# A nanobody against a helical face of a thioester reductase domain

How can a protein grip a surface where greasy and charged side chains lie side by side? It must cover the nonpolar patches without stranding a charge away from water. That is the problem posed by this helical site on a thioester reductase (TE) domain-containing protein from Eubacteriales. All structures and binding outcomes here are computed, not measured.

Target: MPKDKVLITGADSYIGQMLLKERTLRDAFSWVELKRDLGKAEILSELSDAKLLLHLYDSRSGSEEQLIADNAGYTGQLIALMEESTDVLPFIYASSDYDDSAYGRSKLLSEQLIREYGQRRRIRNMIYRLPVLIGEQLYLDAGNPLHDLCRQLILDQEAIILPDWEEHRFVDIKDVTGEITRALNGRPFYATVDLSICVIPSEYYAGWERVLSILREIKEKGEAYPLPLHRKNSLEYKLYLTYHSLLDYYSTRDTKSP

Starting nanobody: DVQLVESGGGLVQAGGSLGLSCAASGTLSSLNVMGWYRQAPGKQREMVATSTIRGTTSYADSAKGRFTISRDNAKNTVYLQMNSLKPEDTAVYYCNYIEFGPGKPAVGYWGQGTQVTVSS

The predicted pose of the binder on its target:
Amino acid sequence: MPKDKVLITGADSYIGQMLLKERTLRDAFSWVELKRDLGKAEILSELSDAKLLLHLYDSRSGSEEQLIADNAGYTGQLIALMEESTDVLPFIYASSDYDDSAYGRSKLLSEQLIREYGQRRRIRNMIYRLPVLIGEQLYLDAGNPLHDLCRQLILDQEAIILPDWEEHRFVDIKDVTGEITRALNGRPFYATVDLSICVIPSEYYAGWERVLSILREIKEKGEAYPLPLHRKNSLEYKLYLTYHSLLDYYSTRDTKSP
Amino acid sequence: DVQLVESGGGLVQAGGSLGLSCAASGTLSSLNVMGWYRQAPGKQREMVATSTIRGTTSYADSAKGRFTISRDNAKNTVYLQMNSLKPEDTAVYYCNYIEFGPGKPAVGYWGQGTQVTVSS
């Protein structure tokens, strides 16, 4: 029996890599990566017999003009190609809740393009507005502000630079990949919502000063840190796992042979 | 090529109102976004409001409730109605046109800018 074909952008992203580590999910579909540099003819060829587009491509660096081109421009290119053909697909889109930054504005514009596409073609899309990702192997997310904060501490920077002065939600990568897996299996949680905007629940809400305070204690105490094993869903536990996964990564890289 | 012609800037008292317009001409895309950005002296350019060709709008927090973007597709013109103006709204306001297409990433065009000055 041929498996359902899923097109994916950003397979090398943190979400993409953590999602496709799961053997059961990897084996459930025929995965085809659309790389950023694929030409028009190649993209059109892959649209045939595809069931959906998992759009995880994400760019966090550059001027606002570059971010718009990288995030919204790529989304718009895919939409334009799909509408030129008879092979229009629903999106599952990894967006952001960062409205007040150049990055956030580029993602919001991408959302607007997807929503209008869905209205024109009567396609139900899923748009996930993701907060700051937290979890193991966060080194896979180079543009993540929690990753950067942890890196500053691990590298013993004299002056720690906070990403901003606002409070943020944090969401565990496992909750994100779990939710996307459910959506891929044809069970979107928000199928009855008019707007197609989805928020993955999270109880982790903190400002960067509180996060830094917890991370400093984790660093200072090392193995003696009082890990709350009875509260594995606490922010402290998740920060502990995140920090130590990053610490191991950076320490191992320093000892690797060429 | 896209040309953008802006108008409507000027000097206004705090609490007052001002309307900006921007007409786009040239080879226009069927998939585009128009909007307004502003830049105060010594600050980075920031988004104020955007509108897709189908009328989906987005506003910066500083503009919500006071500014309204609207669009006349027959004239390829975008408008920004600014009410309850404050001195911190003083900036050069730029019209922006972004087109999307199957063969390349977004191409952005900018107007020359129009000065808005709000006196106390």

Numbering runs sequentially along each chain, without an antibody numbering scheme. Mutations are always in the binder, and each round is compared with the best design so far.

## The CDR2 turn

Round 1. What is your verdict on p.Arg54Leu: a help, a hindrance, or neither?

Prediction: a help. The binder's arginine packs against target Glu116 without a salt bridge, and leucine keeps that packing. A shorter, less flexible side chain may make the contact more cheaply. We carry Leu54 forward.

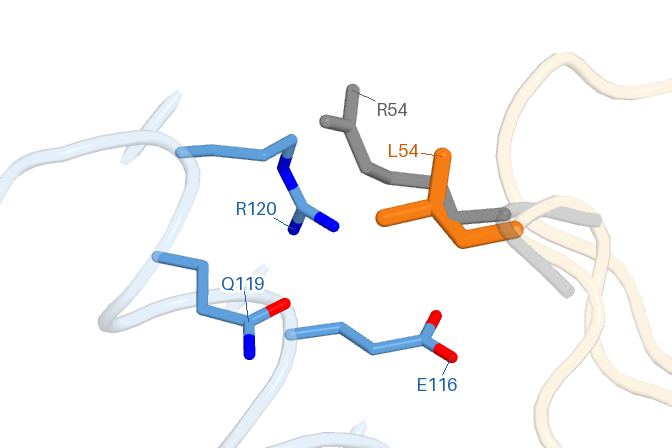
The p.Arg54Leu site beside target Glu116, Gln119 and Arg120, with the old side chain gray, the new one orange and target residues blue. Each close-up shows one of several predicted models, with close polar atoms joined by dashes; a bond that most other predictions lack is treated as absent in the text.

## The three loops along the helices

Round 2. Does binding get worse or better with p.Leu31Ser?

Prediction: much worse. In CDR1, Leu31 only brushes target Gly76, Ile79 and Arg120, while serine makes no lasting contact. Elsewhere, binder Ile98 settles against target Ile68, but binder Pro102 loses target Glu84. Even a light nonpolar touch may help seat the binder.

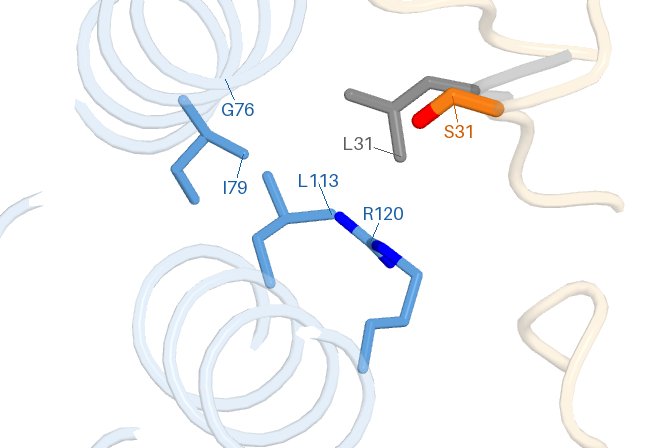
The p.Leu31Ser site with target Gly76, Ile79, Leu113 and Arg120.

Round 3. Hypothetically, would p.Phe100Pro make this a worse binder or a better one?

Prediction: far worse, with no reliable docking. Phe100, in CDR3, lies against target Gly73, Gly76 and Leu113. Glycines leave room on a helix for a broad ring, which proline probably cannot replace.

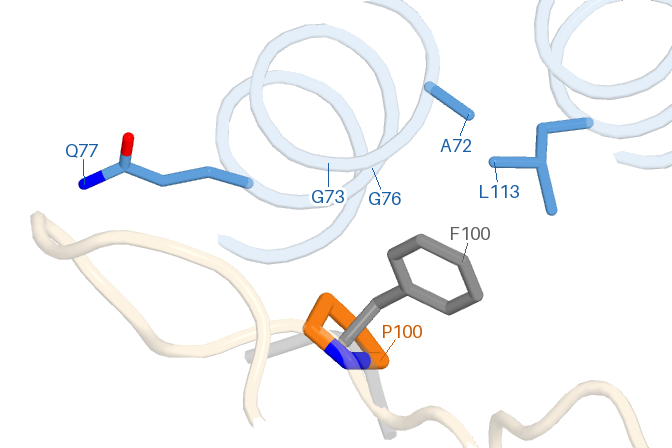
The p.Phe100Pro mutation, overlaid on the earlier pose, with target Gly73, Gly76 and Leu113.

Round 4. What happens to binding with p.Thr56Ser/p.Ser58Ala/p.Phe100Leu?

Prediction: it likely falls sharply, and the pose becomes uncertain. Beforehand, binder Thr56 packs on target Gln112 and hydrogen-bonds to Glu116, while binder Ser58 grazes target Leu108 and Gln112. All three mutations shrink a side chain. Losing the Phe100 ring is a plausible cause, but we cannot separate it from the others.

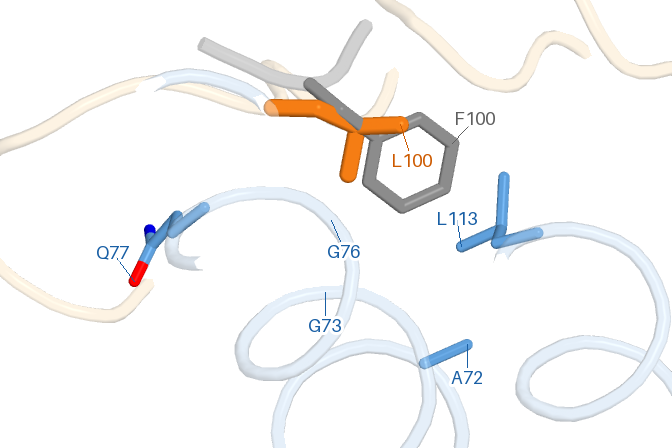
The p.Phe100Leu site with target Gly73, Gly76 and Leu113.

Round 5. Is p.Leu31Asp a help, a hindrance, or neither?

Prediction: a major hindrance, leaving no dependable pose. Aspartate might seem a partner for target Arg120, but it also brings a charge to where leucine meets target Gly76 and Ile79. As with serine, losing nonpolar surface may be the trouble.

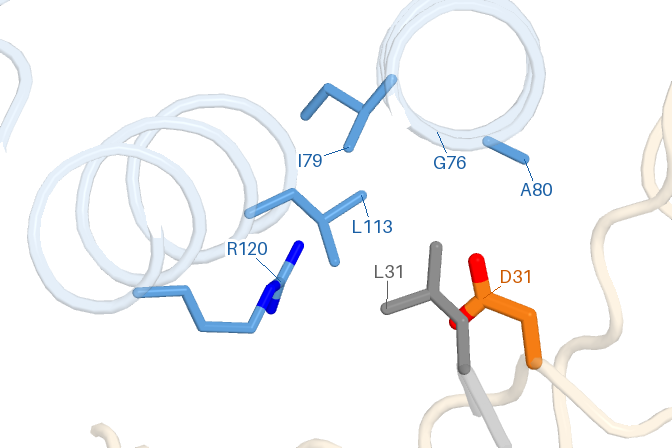
The p.Leu31Asp site with target Gly76, Ile79 and Arg120.

Round 6. Can you tell me which way binding moves with p.Leu31Trp/p.Thr56Leu/p.Thr57His?

Prediction: far down, most likely, with no convincing placement. Tryptophan could crowd leucine's spot beside target Ile79, and binder Leu56 cannot make threonine's side-chain hydrogen bond to target Glu116. Binder Thr57 bonds to target Gln112 through its backbone, so histidine's effect is harder to judge. No single mutation can be blamed.

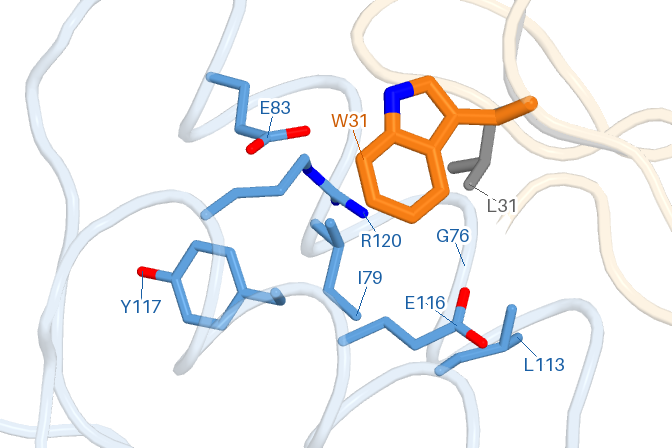
The p.Leu31Trp mutation, overlaid on the earlier pose, with target Gly76, Ile79, Leu113 and Arg120.

Round 7. Would p.Phe100Tyr make the binder worse or better?

Prediction: much worse, with no trustworthy pose. Tyrosine adds just a hydroxyl to the ring that covers target Gly73, Gly76 and Leu113. Together with the proline result, this suggests a snug, nonpolar fit that tolerates little change in shape.

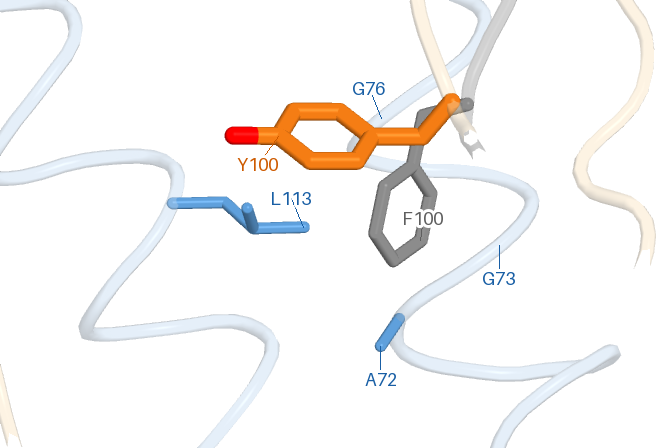
The p.Phe100Tyr mutation, overlaid on the earlier pose, with target Gly73, Gly76 and Leu113.

Round 8. What becomes of binding with p.Pro102Tyr/p.Lys104Ser/p.Pro105Asn?

Prediction: it likely drops steeply. In CDR3, Pro102 packs on target Ala80, Leu81 and Glu84, whereas tyrosine meets Lys40 and Leu81. Binder Lys104 and Pro105 only skim target Gln77. Their replacements add hydrogen bonds, from the Ser104 backbone to Gln77 and from Asn105 to target Arg36. Those bonds may not repay the altered packing and the loss of two loop-stiffening prolines.

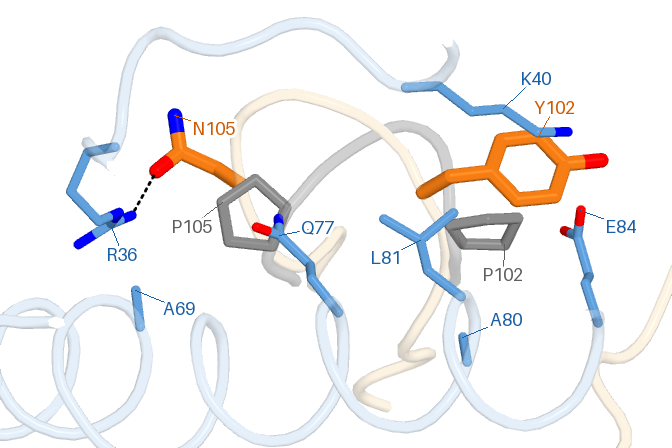
The p.Pro102Tyr and p.Pro105Asn sites with target Arg36, Lys40, Gln77, Ala80, Leu81 and Glu84.

Round 9. Your verdict on p.Ser58Lys: help, hindrance, or neither?

Prediction: a severe hindrance, with no credible docking. In CDR2, Ser58 makes only slight contact with target Leu108 and Gln112. Lysine would bring a positive charge near the target's leucines and Arg105, probably an uncomfortable setting.

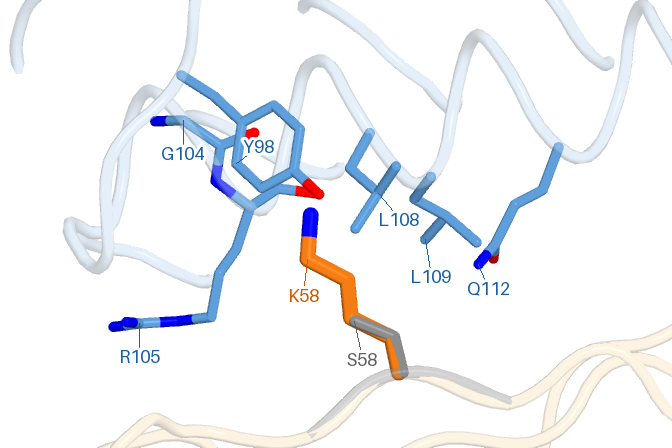
The p.Ser58Lys mutation, overlaid on the earlier pose, with target Arg105, Leu108, Leu109 and Gln112.

Round 10. Does binding get worse or better with p.Gly101Lys/p.Pro102Ser/p.Pro105Phe?

Prediction: far worse, and the placement is uncertain. Binder Gly101 sits lightly by target Gln77 and Ala80, binder Pro102 covers target Ala80, Leu81 and Glu84, and binder Pro105 skirts Gln77. Glycine and proline both shape turns, so replacing all three may distort CDR3, though their separate effects are unknown.

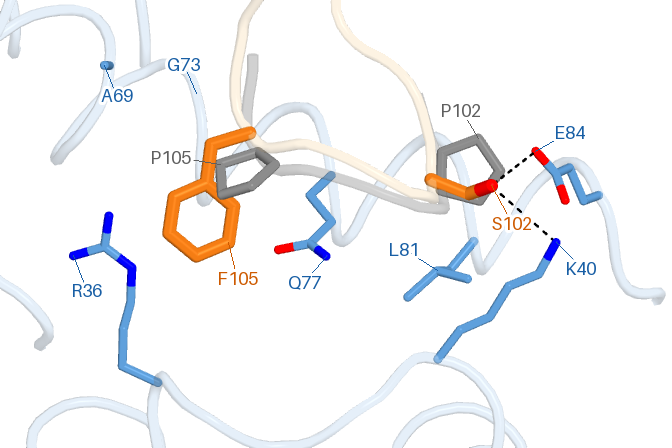
The p.Pro102Ser and p.Pro105Phe sites with target Gln77, Leu81 and Glu84.

Round 11. Suppose we make p.Ser58Ile: a worse binder or a better one?

Prediction: far better. Where serine hardly reaches the target, isoleucine packs against Arg105, Leu108, Leu109 and Gln112. Binder Tyr37, in the framework, also gains contact with target Ile68. Set beside lysine, this suggests that the spot rewards compact, uncharged bulk. Ile58 joins Leu54 in the best design so far.

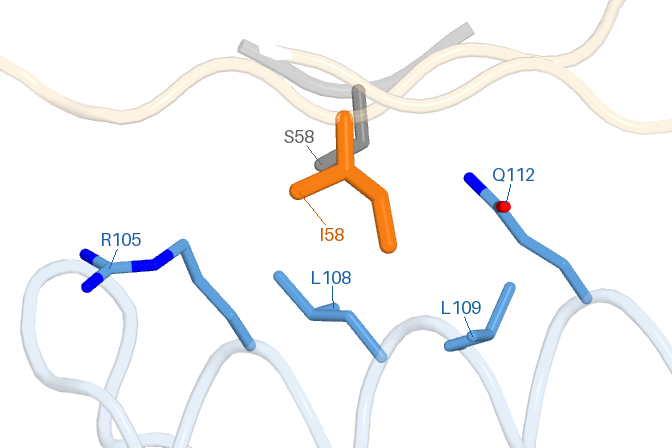
The p.Ser58Ile site with target Arg105, Leu108, Leu109 and Gln112.

## The polar rim and its neighbours

Round 12. What happens to binding with p.Ile53Val/p.Thr56Arg/p.Ile98Leu?

Prediction: it likely goes up. Binder Arg56 gives up threonine's hydrogen bond to target Glu116, but packs along Gln112, Arg115 and Glu116 and hydrogen-bonds to Gln119, despite the like charge of Arg115. Binder Leu54 gains a backbone bond to Glu116 and packing on Gln119. Binder positions 53 and 98 still only graze target Glu116 and Ile68, respectively. Arginine's reach is a tempting explanation, but it is not tested alone. All three mutations go forward.

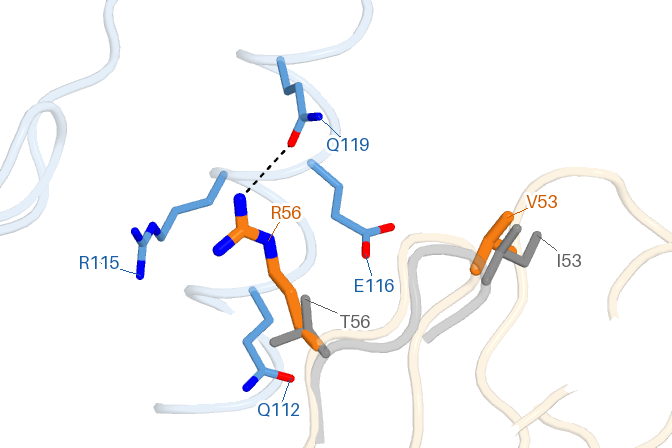
The p.Thr56Arg and p.Ile53Val sites with target Gln112, Arg115, Glu116 and Gln119.

Round 13. How would you judge p.Leu54Glu: help, hindrance, or neither?

Prediction: neither, really. Glutamate still packs on target Glu116, but loses the backbone bond to it and the packing on Gln119. The contacts do not explain why this costs so little. We keep Leu54.

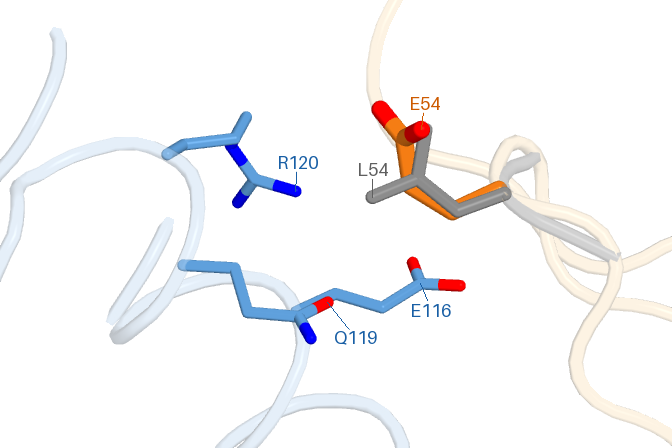
The p.Leu54Glu site with target Glu116, Gln119 and Arg120.

Round 14. Is binding worse or better with p.Leu31Thr/p.Arg56Lys/p.Pro105Asn?

Prediction: worse, most likely. Binder Leu31 by now packs on target Gly76, Ile79 and Ala80, and threonine holds none of them. Binder Lys56 keeps target Gln112 and Glu116 but loses the Gln119 bond and Arg115 packing, while staying near that positive charge. Binder Asn105 trades a faint touch on target Gln77 for equally faint ones on Ala69 and Tyr74, and binder Ala106 leaves target Gly73. Any of these losses could contribute.

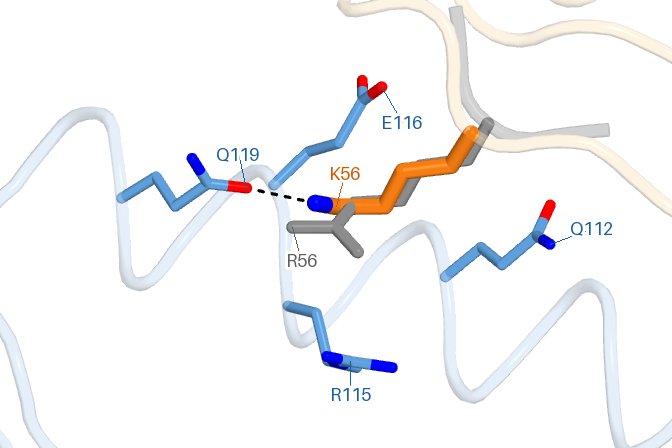
The p.Arg56Lys site with target Gln112, Arg115, Glu116 and Gln119.

## The whole interface

The best design overall comes from round 12 and carries p.Ile53Val/p.Arg54Leu/p.Thr56Arg/p.Ser58Ile/p.Ile98Leu. It has a confidently modelled interface and is predicted to bind far better than the start.

Final nanobody: DVQLVESGGGLVQAGGSLGLSCAASGTLSSLNVMGWYRQAPGKQREMVATSTVLGRTIYADSAKGRFTISRDNAKNTVYLQMNSLKPEDTAVYYCNYLEFGPGKPAVGYWGQGTQVTVSS

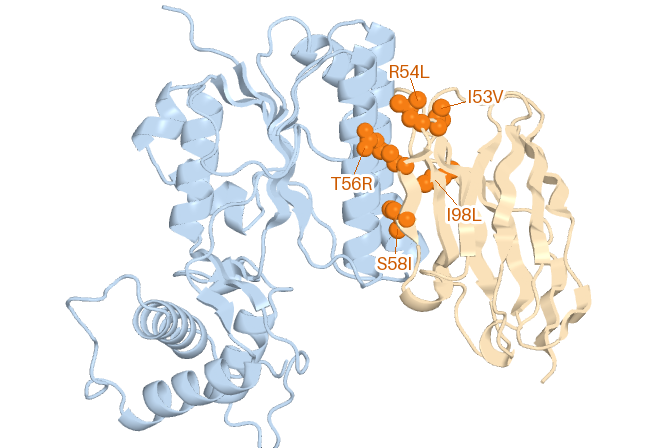
The final complex, with the target pale blue, the binder pale orange and side chains that differ from the start as orange spheres.

So what does this target want? The predictions favor three nonpolar anchors on the binder: Phe100 over the target's glycines and Leu113, Ile58 against target Leu108 and Leu109, and Leu31 beside target Ile79. They also favor keeping the CDR3 turn intact, with Pro102 on target Ala80 and Leu81.

At the rim, the favored combination includes a long, hydrogen-bonding Arg56 that reaches target Gln119, while binder position 54 accepts leucine or glutamate. The framework adds contacts that no round mutates, including a salt bridge from binder Arg45 to target Glu65.

The predictions argue against small polar or acidic residues at binder position 31, lysine at 58, even an added hydroxyl on Phe100, and trading CDR3's prolines for new hydrogen bonds.